Minibinder variants against a Paracoccaceae rhamnosyl transferase

The target was a rhamnosyl transferase from unclassified Paracoccaceae, possibly a single domain of the enzyme. The site combined a helix with neighbouring strands and loops, and offered both nonpolar and charged side chains.

Target sequence: MQVIGLCRFSYPALGGFQREHETIEQRKAFLYEEARLKHPLRLFQAFNLPSILAQTDMDFQYLILIGDDLPVWARSRLDDLTAAADHIKILPYPPHPHRQIAAQVILDHVDSTHTHSIQFRLDDDDAVHRTFVERLKTDAATGVIDYANKPRFALDYARGYAIRPSA

Starting minibinder, 86 residues: SFFFFFGDYFELMLVIKTKNNLYVIDMDLRRDGDEVKVDEMAMVNKKGPVSPKIKKRARELTENIFNSDDPDEAFDELEDYLEEND

The two are predicted to dock like this:
Amino acid sequence: MQVIGLCRFSYPALGGFQREHETIEQRKAFLYEEARLKHPLRLFQAFNLPSILAQTDMDFQYLILIGDDLPVWARSRLDDLTAAADHIKILPYPPHPHRQIAAQVILDHVDSTHTHSIQFRLDDDDAVHRTFVERLKTDAATGVIDYANKPRFALDYARGYAIRPSA
Amino acid sequence: SFFFFFGDYFELMLVIKTKNNLYVIDMDLRRDGDEVKVDEMAMVNKKGPVSPKIKKRARELTENIFNSDDPDEAFDELEDYLEEND
């Protein structure tokens, strides 16, 4: 059972623009403005990353997707925050459509010698319960999904699936 | 069963290994009345660009997983199609 988490950190995706005529340069200018960029970094440091580091099951890979031109001060901060964690990788990419790059990143990291793979995605300000990875593996292995409050799904012999954790 | 619907909107990523290929399909899905529809989709594989024909058919077969009375059979149909076009 392979578990891969994907977190986009201020990634300047192509397309999906909220405003007509927005360009990638305008998106980067917005995302990378220093006072603004500090906010997602603070949330990542306060909530997202601690929840990943606190997992009861540490046998997973956590991939942090960034733009290949993320400001050096922010990149250096991410490097410092994740330096001690062997299961965390920072992946710089040029702008691509967000679904395409997410699928490609997973394709590049899936170990096809596993019979099953599980993917999850977090926004930079999301956090998960400390048993999240453990429960993903148990639910996938047994085919049991809790529909009452936090619906998820699993494939009995899935090649992979994505789960958006609920709060 | 293989698939369960999560409210009115959810994201789904499928990783499907065939004999000679590996596919990753990333989608947004939403419930529209009695149907589930794929809103956006990306599809990649190890052998190069996925043809528009294969992508269009994979989209239809994936939607059927969530709209079929037999989701397991619908998933098998998607896998068989990808295997045949490997």

At the start, binder Glu11, Asp26, Asp28 and Glu40 formed salt bridges with target Arg99, the first two also with Arg121. Binder Met13, Val15, Leu22, Val24 and Val44, spread over three strands, covered a hydrophobic patch made of target Ala103, Ile106, Leu107 and Val110. Each variant was made from the best design so far, called the parent. All structures and binding effects here were computed, and would take experiments to confirm.

1. F2M+V15Y+K17Y+V24A was predicted to bind far worse, and no reliable complex emerged. In the parent, binder Val15 met target Val110, Lys17 hydrogen-bonded to the target's Ser112 backbone, and Val24 rested on target Ala103, Ile106 and Leu107. The tyrosines may have crowded this region while alanine left a gap.

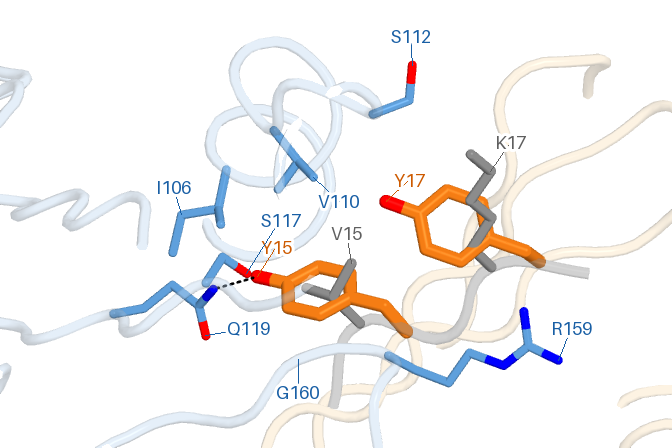
V15Y+K17Y near target Val110 and Ser112, with old side chains gray, new ones orange and target residues blue. Dashes in these pictures mark polar contacts in a single prediction; only those that persist from model to model count as bonds in the text.

2. With F2H+E11V+M13N, computed binding went down. Binder Val11 could not keep the glutamate's salt bridges to target Arg99 and Arg121, while Asn13 retained target Ile106 but lost Gln119. Binder residue 2 moved from target Leu155 and Tyr157 to His129. Lost charge pairing and thinner packing were both plausible costs.

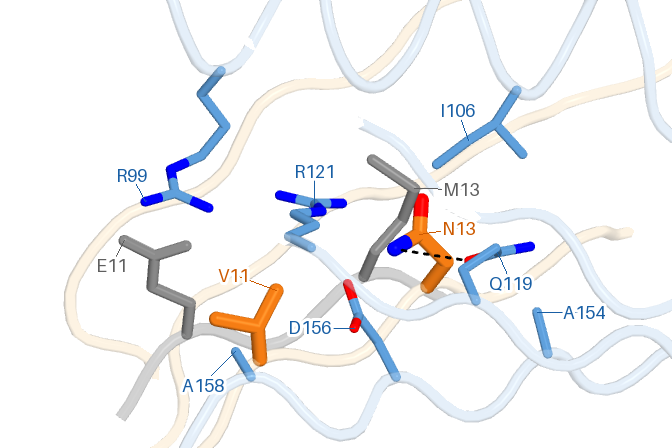
M13N+E11V with target Arg99, Ile106, Gln119 and Arg121.

3. M13W+V15Q+K17L+N45L was predicted to diminish binding greatly. The binder could not be placed with confidence, so only the old contacts offered clues. Rigid tryptophan may not have fitted where flexible binder Met13 lay against target Ile106 and Gln119, and glutamine put a polar group where valine had met target Val110.

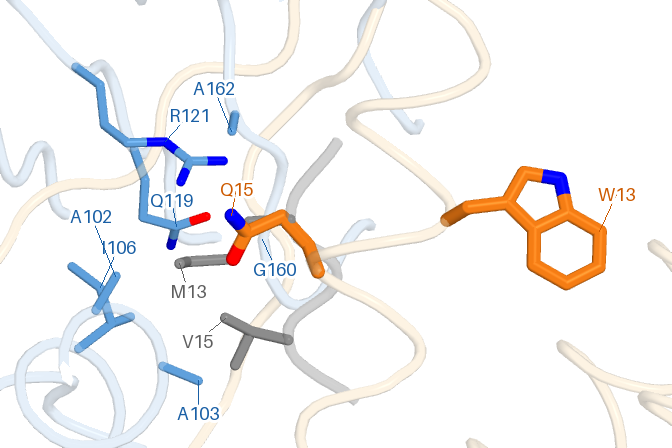
M13W+V15Q laid onto the parent's pose, near target Ala102, Ile106 and Gln119.

4. F2L+A42Q+N45Q sent computed binding sharply down and left the binding mode uncertain. Binder Phe2 had contacted target Leu155 and Tyr157, and Ala42 had sat against target Arg99 and Gln100. An alanine so close to the helix may have left little room for glutamine, although that swap was not tested alone.

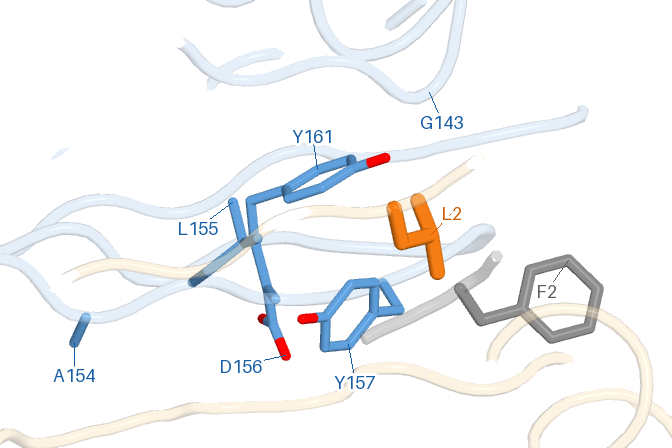
F2L beside target Leu155, Asp156 and Tyr157.

5. F2Y+F6V+E11D was predicted to bind better and became the parent. The shorter binder Asp11 kept the salt bridge to target Arg99 and lay against Arg121 and Arg159, despite the nearby negative charge of target Asp156. Binder Tyr2 and Val6 only grazed the target. As the pose shifted, the binder's Met27 backbone gained a hydrogen bond to target Arg99, and binder Phe75 met target Tyr147. The new seating may have helped, but no single swap could be credited.

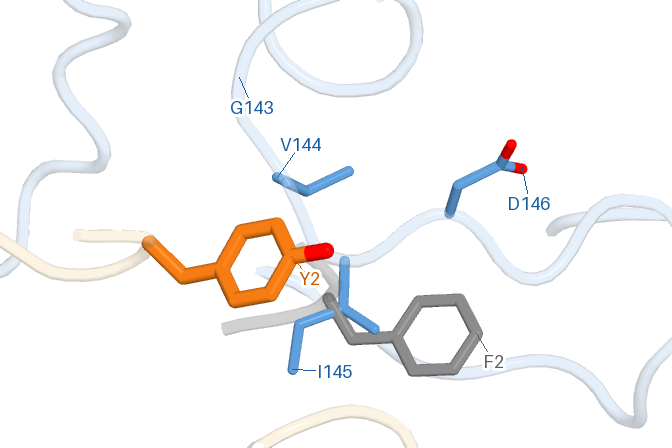
F2Y near target Val144, Ile145 and Asp146, with the old binder laid onto the new pose.

6. For F3W+F5Y+E40I+F66L, the prediction was worse binding. Binder residue 40 lost its salt bridge to target Arg99, and residue 3 left target Ile163. Binder positions 5 and 66 had no lasting target contact before or after. A new bridge from binder Asp11 to target Arg121 apparently did not compensate.

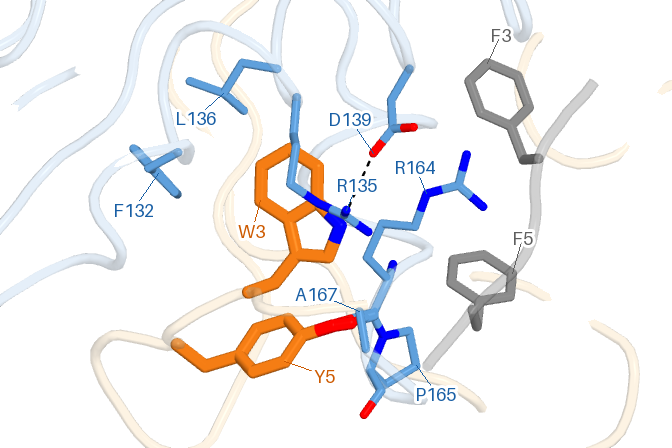
F3W+F5Y near target Phe132, Arg135 and Arg164, with the old binder laid onto the new pose.

7. V6N+I16D+N45Y was predicted to bind much worse, with no dependable pose. All three original residues had only brushed the target, so the contacts did not explain the loss. Aspartate is a poor strand former, and replacing binder Ile16 with it may have unsettled the sheet.

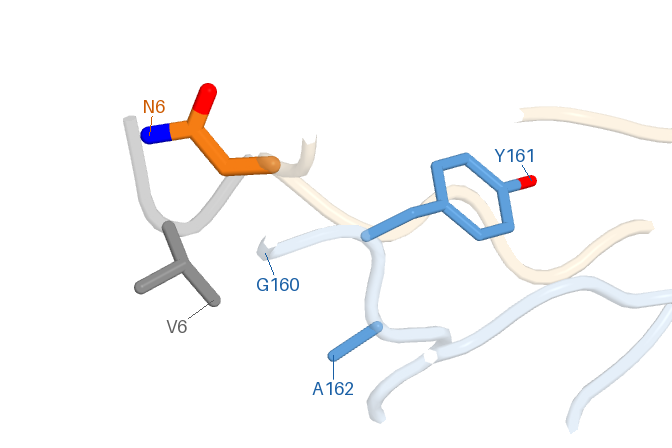
V6N laid onto the parent's pose, beside target Gly160, Tyr161 and Ala162.

8. After F10Y+L12M+L22F+D28K, computed binding fell. Binder Phe22 reached beyond target Leu107 to Val110 and Ser112, but Tyr10 lost the contact with target Tyr161, and binder Met12 remained marginal. Binder Lys28 replaced a salt bridge to target Arg99 with a like charge, which may have outweighed any extra packing.

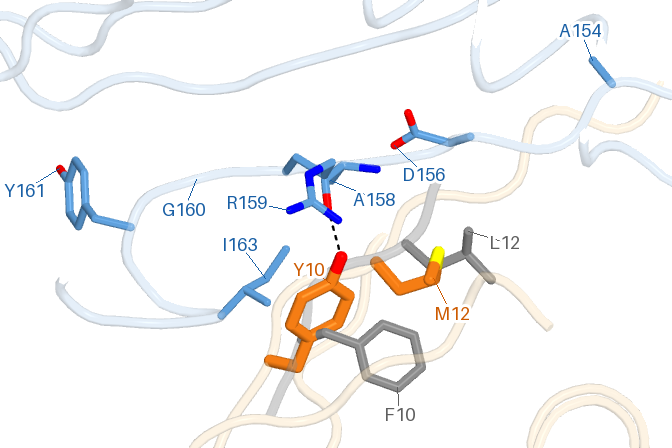
L12M+F10Y with target Ala154, Asp156 and Tyr161.

9. Y2V+V6S+D11I was predicted to diminish binding. Binder Ile11 merely skimmed target Arg99, where aspartate had formed a salt bridge, and the two swapped loop residues lost their faint contacts. The binder's Met27 hydrogen bond and Phe75 contact also disappeared. As in variant 2, a hydrophobic residue seemed a poor substitute for the acid at position 11.

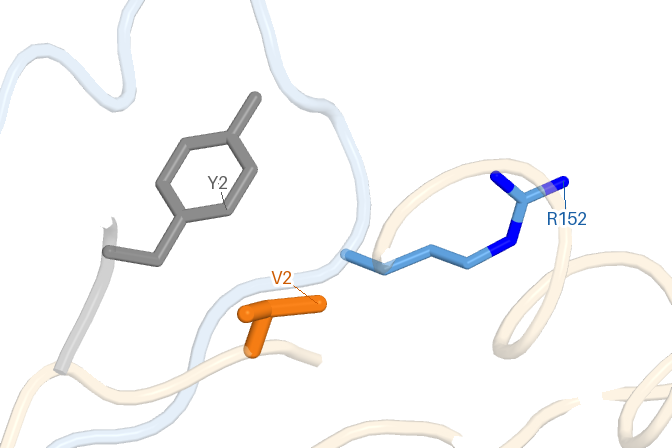
Y2V near target Arg152, with the old binder laid onto the new pose.

10. F3L+L12D+K46Y+E79M lowered computed binding. Binder Tyr46 stayed on target Leu107 and Met79 reached target Arg159, but binder residue 3 left target Ile163. The shifted pose also broke the bridge between binder Glu40 and target Arg99 and separated binder Met13 from target Ala102, so part of the cost may have been indirect.

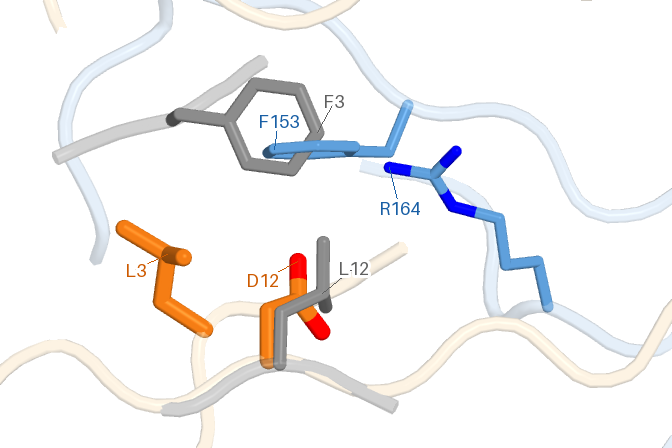
F3L+L12D near target Phe153 and Arg164, with the old binder laid onto the new pose.

11. F4L+L22E+V24I was predicted to bind far worse, and its placement was unresolved. Binder Phe4 had touched target Ala162, while Leu22 and Val24 had both covered target Leu107. Glutamate is costly to strip of water, making it a likely mismatch for that nonpolar surface; isoleucine may also have crowded the helix.

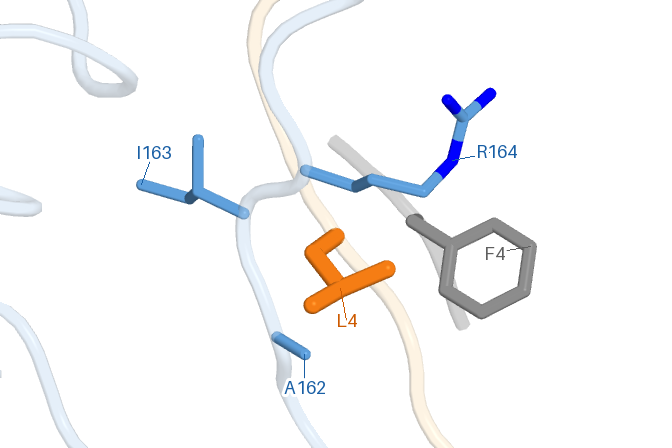
F4L laid onto the parent's pose, beside target Ala162, Ile163 and Arg164.

12. With V15F+D26Q+V44L+D76Y, computed binding dropped steeply and no trustworthy complex formed. The swaps removed two binder acids: Asp26, which had paired with target Arg99 and Arg121, and Asp76, which had paired with target Lys150. They also enlarged two valines facing the hydrophobic patch. Either lost charge or added bulk could have been responsible.

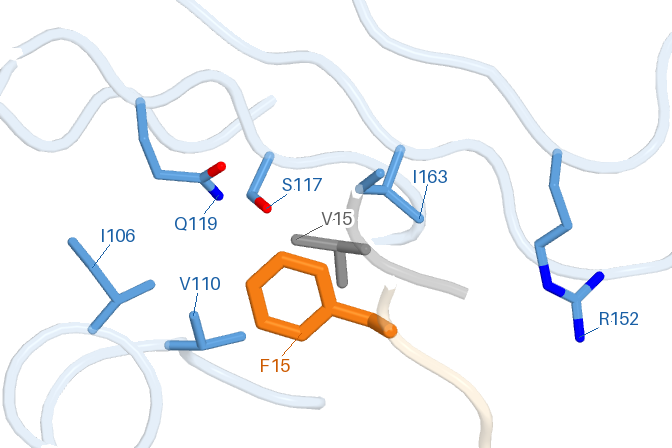
V15F among target Ile106, Val110, Ser117 and Gln119.

13. F5W+V24I+D26E+I65L was predicted to diminish binding severely, leaving no credible pose. Binder positions 5 and 65 had made no consistent target contact, whereas Val24 and Asp26 were central. Each of the latter kept its chemistry and grew by one carbon, suggesting a tight fit there, though effects on the binder's fold remained possible.

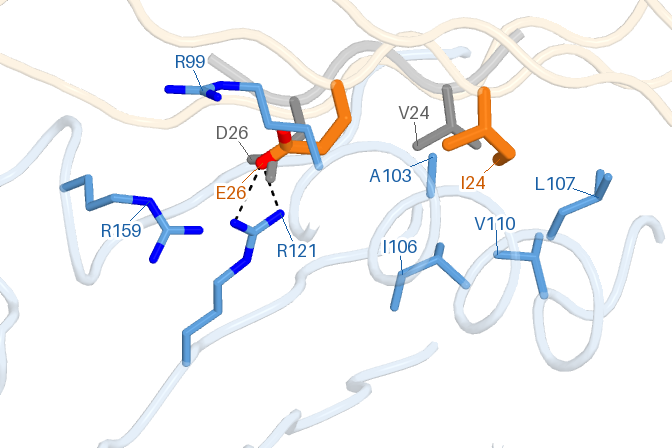
D26E+V24I facing target Arg99, Ala103, Ile106, Leu107 and Arg121.

14. M13N+D26Y+A42E took computed binding far down. In the parent, binder Met13 nestled among target Ala102, Ile106, Gln119 and Ala154, with a backbone hydrogen bond to the last; asparagine made only glancing contacts. Binder Tyr26 touched both target arginines but could not form their salt bridges. Binder Glu42 gained no bridge despite adjoining target Arg99, suggesting that an acid needed suitable geometry as well as proximity.

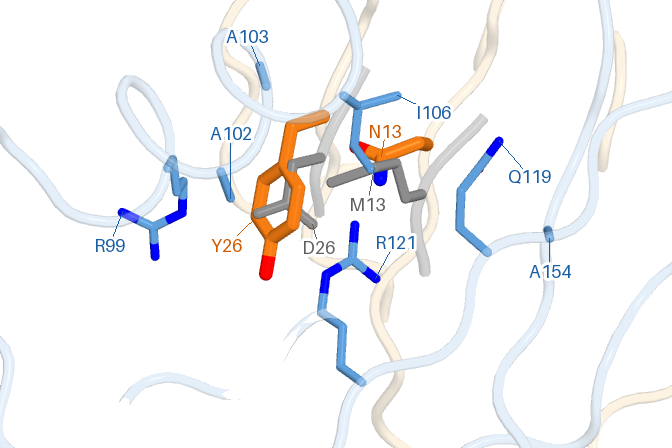
M13N+D26Y with target Arg99, Ala102, Ile106, Gln119 and Arg121.

15. V6S+M13I+D26I+M27V was predicted to bind worse. Binder Ile13 kept target Ile106 and reached Tyr161, but lost methionine's other partners. Binder Ile26 lay against the helix without the aspartate's salt bridges, and residue 27 lost its backbone hydrogen bond. Target Arg99 also lost its bridges to binder Asp11 and Glu40, so disruption of this polar network probably contributed.

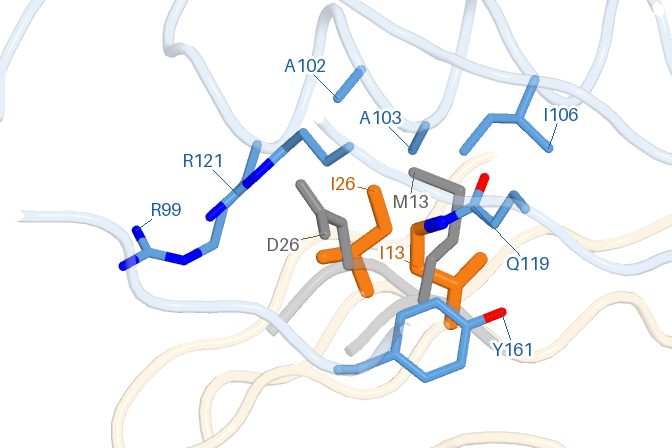
M13I+D26I with target Arg99, Ile106, Arg121 and Tyr161.

16. For F4L+F10W+L14I+V15Y, computed binding went down heavily, and the model settled on no clear arrangement. Binder Phe4, Phe10 and Val15 had contacted target Ala162, Tyr161 and Val110, respectively. Every variant enlarging Val15 fared this way, hinting at limited room, although each carried other swaps.

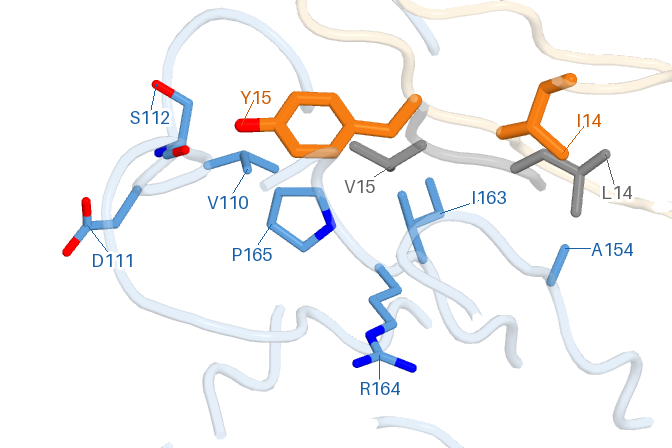
V15Y+L14I near target Val110, Ser112 and Ala154.

17. F10E+I16V+A42F was predicted to bind much worse, and the binder adopted a different pose. Binder Glu10 lost the ring's contact with target Tyr161, and Val16 stayed clear of the target. Binder Phe42 still met target Arg99 and Gln100, but making room for it may have displaced the sheet.

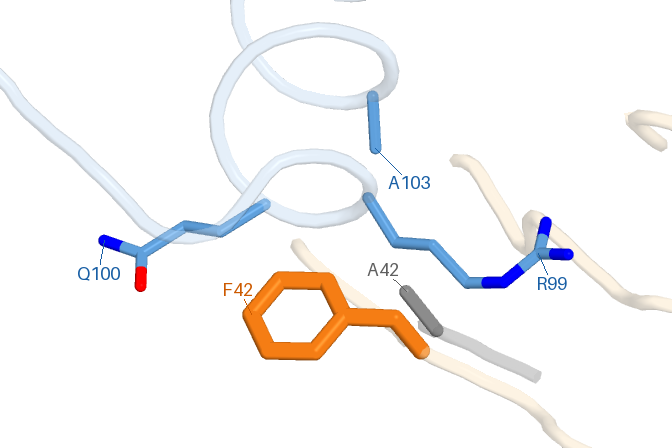
A42F against target Arg99, Gln100 and Ala103.

18. D8G+Y9D+D28E+N45S was predicted to boost binding, and its swaps were kept. Binder Glu28 preserved the salt bridge to target Arg99, Gly8 and Asp9 made no stable target contact, and Ser45 only brushed target Leu107. The shifted pose gave up the contacts of binder Asp11 with target Arg159 and binder Phe75 with target Tyr147. These changes did not explain the gain.

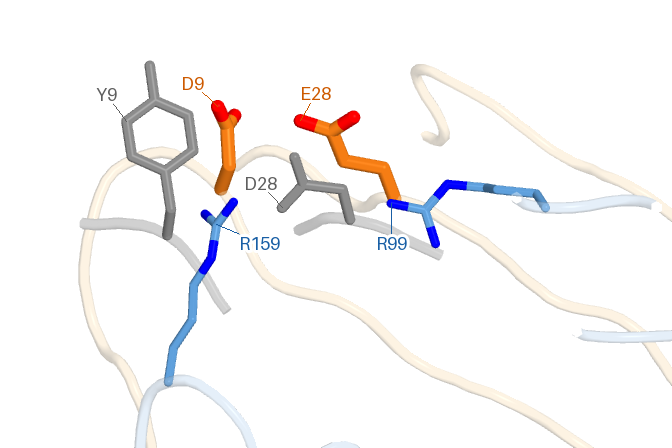
D28E+Y9D with target Arg99 and Arg159.

Variant 18 was the best design overall, carrying F2Y+F6V+D8G+Y9D+E11D+D28E+N45S. It was predicted to bind better than the start, with a confidently modelled interface.

Final sequence: SYFFFVGGDFDLMLVIKTKNNLYVIDMELRRDGDEVKVDEMAMVSKKGPVSPKIKKRARELTENIFNSDDPDEAFDELEDYLEEND

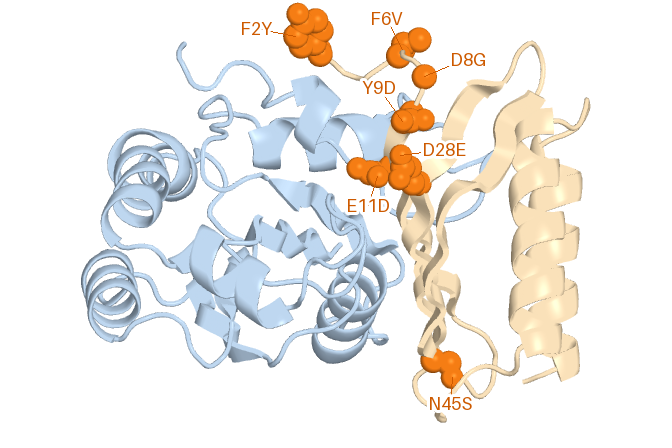
The final complex, with the target pale blue, the binder pale orange and side chains differing from the start as orange spheres.

Because swaps always came in groups, the preferences at single positions were inferences. The predictions favored a cluster of binder acids around target Arg99: Asp11, Asp26, Glu28 and Glu40, supported by the binder's Met27 backbone. Either acid formed a bridge at positions 11 and 28. Binder Asp26, which also paired with target Arg121, appeared stricter, since even the variant with glutamate there was predicted to bind far worse.

Beside these charges, the predictions favored modest hydrophobic side chains on the binder: flexible Met13 against target Ala102, Ile106 and Gln119, and Val15, Leu22, Val24 and Val44 across the patch from target Ala103 to Val110. Small binder Ala42 suited the approach to target Arg99 and Gln100, while binder Lys17 and Lys46 held the edge at target Ser112 and Leu107. The predictions disfavored neutralizing or reversing the acids, putting polar residues on the hydrophobic patch, and adding bulk at binder positions 15, 24 and 42.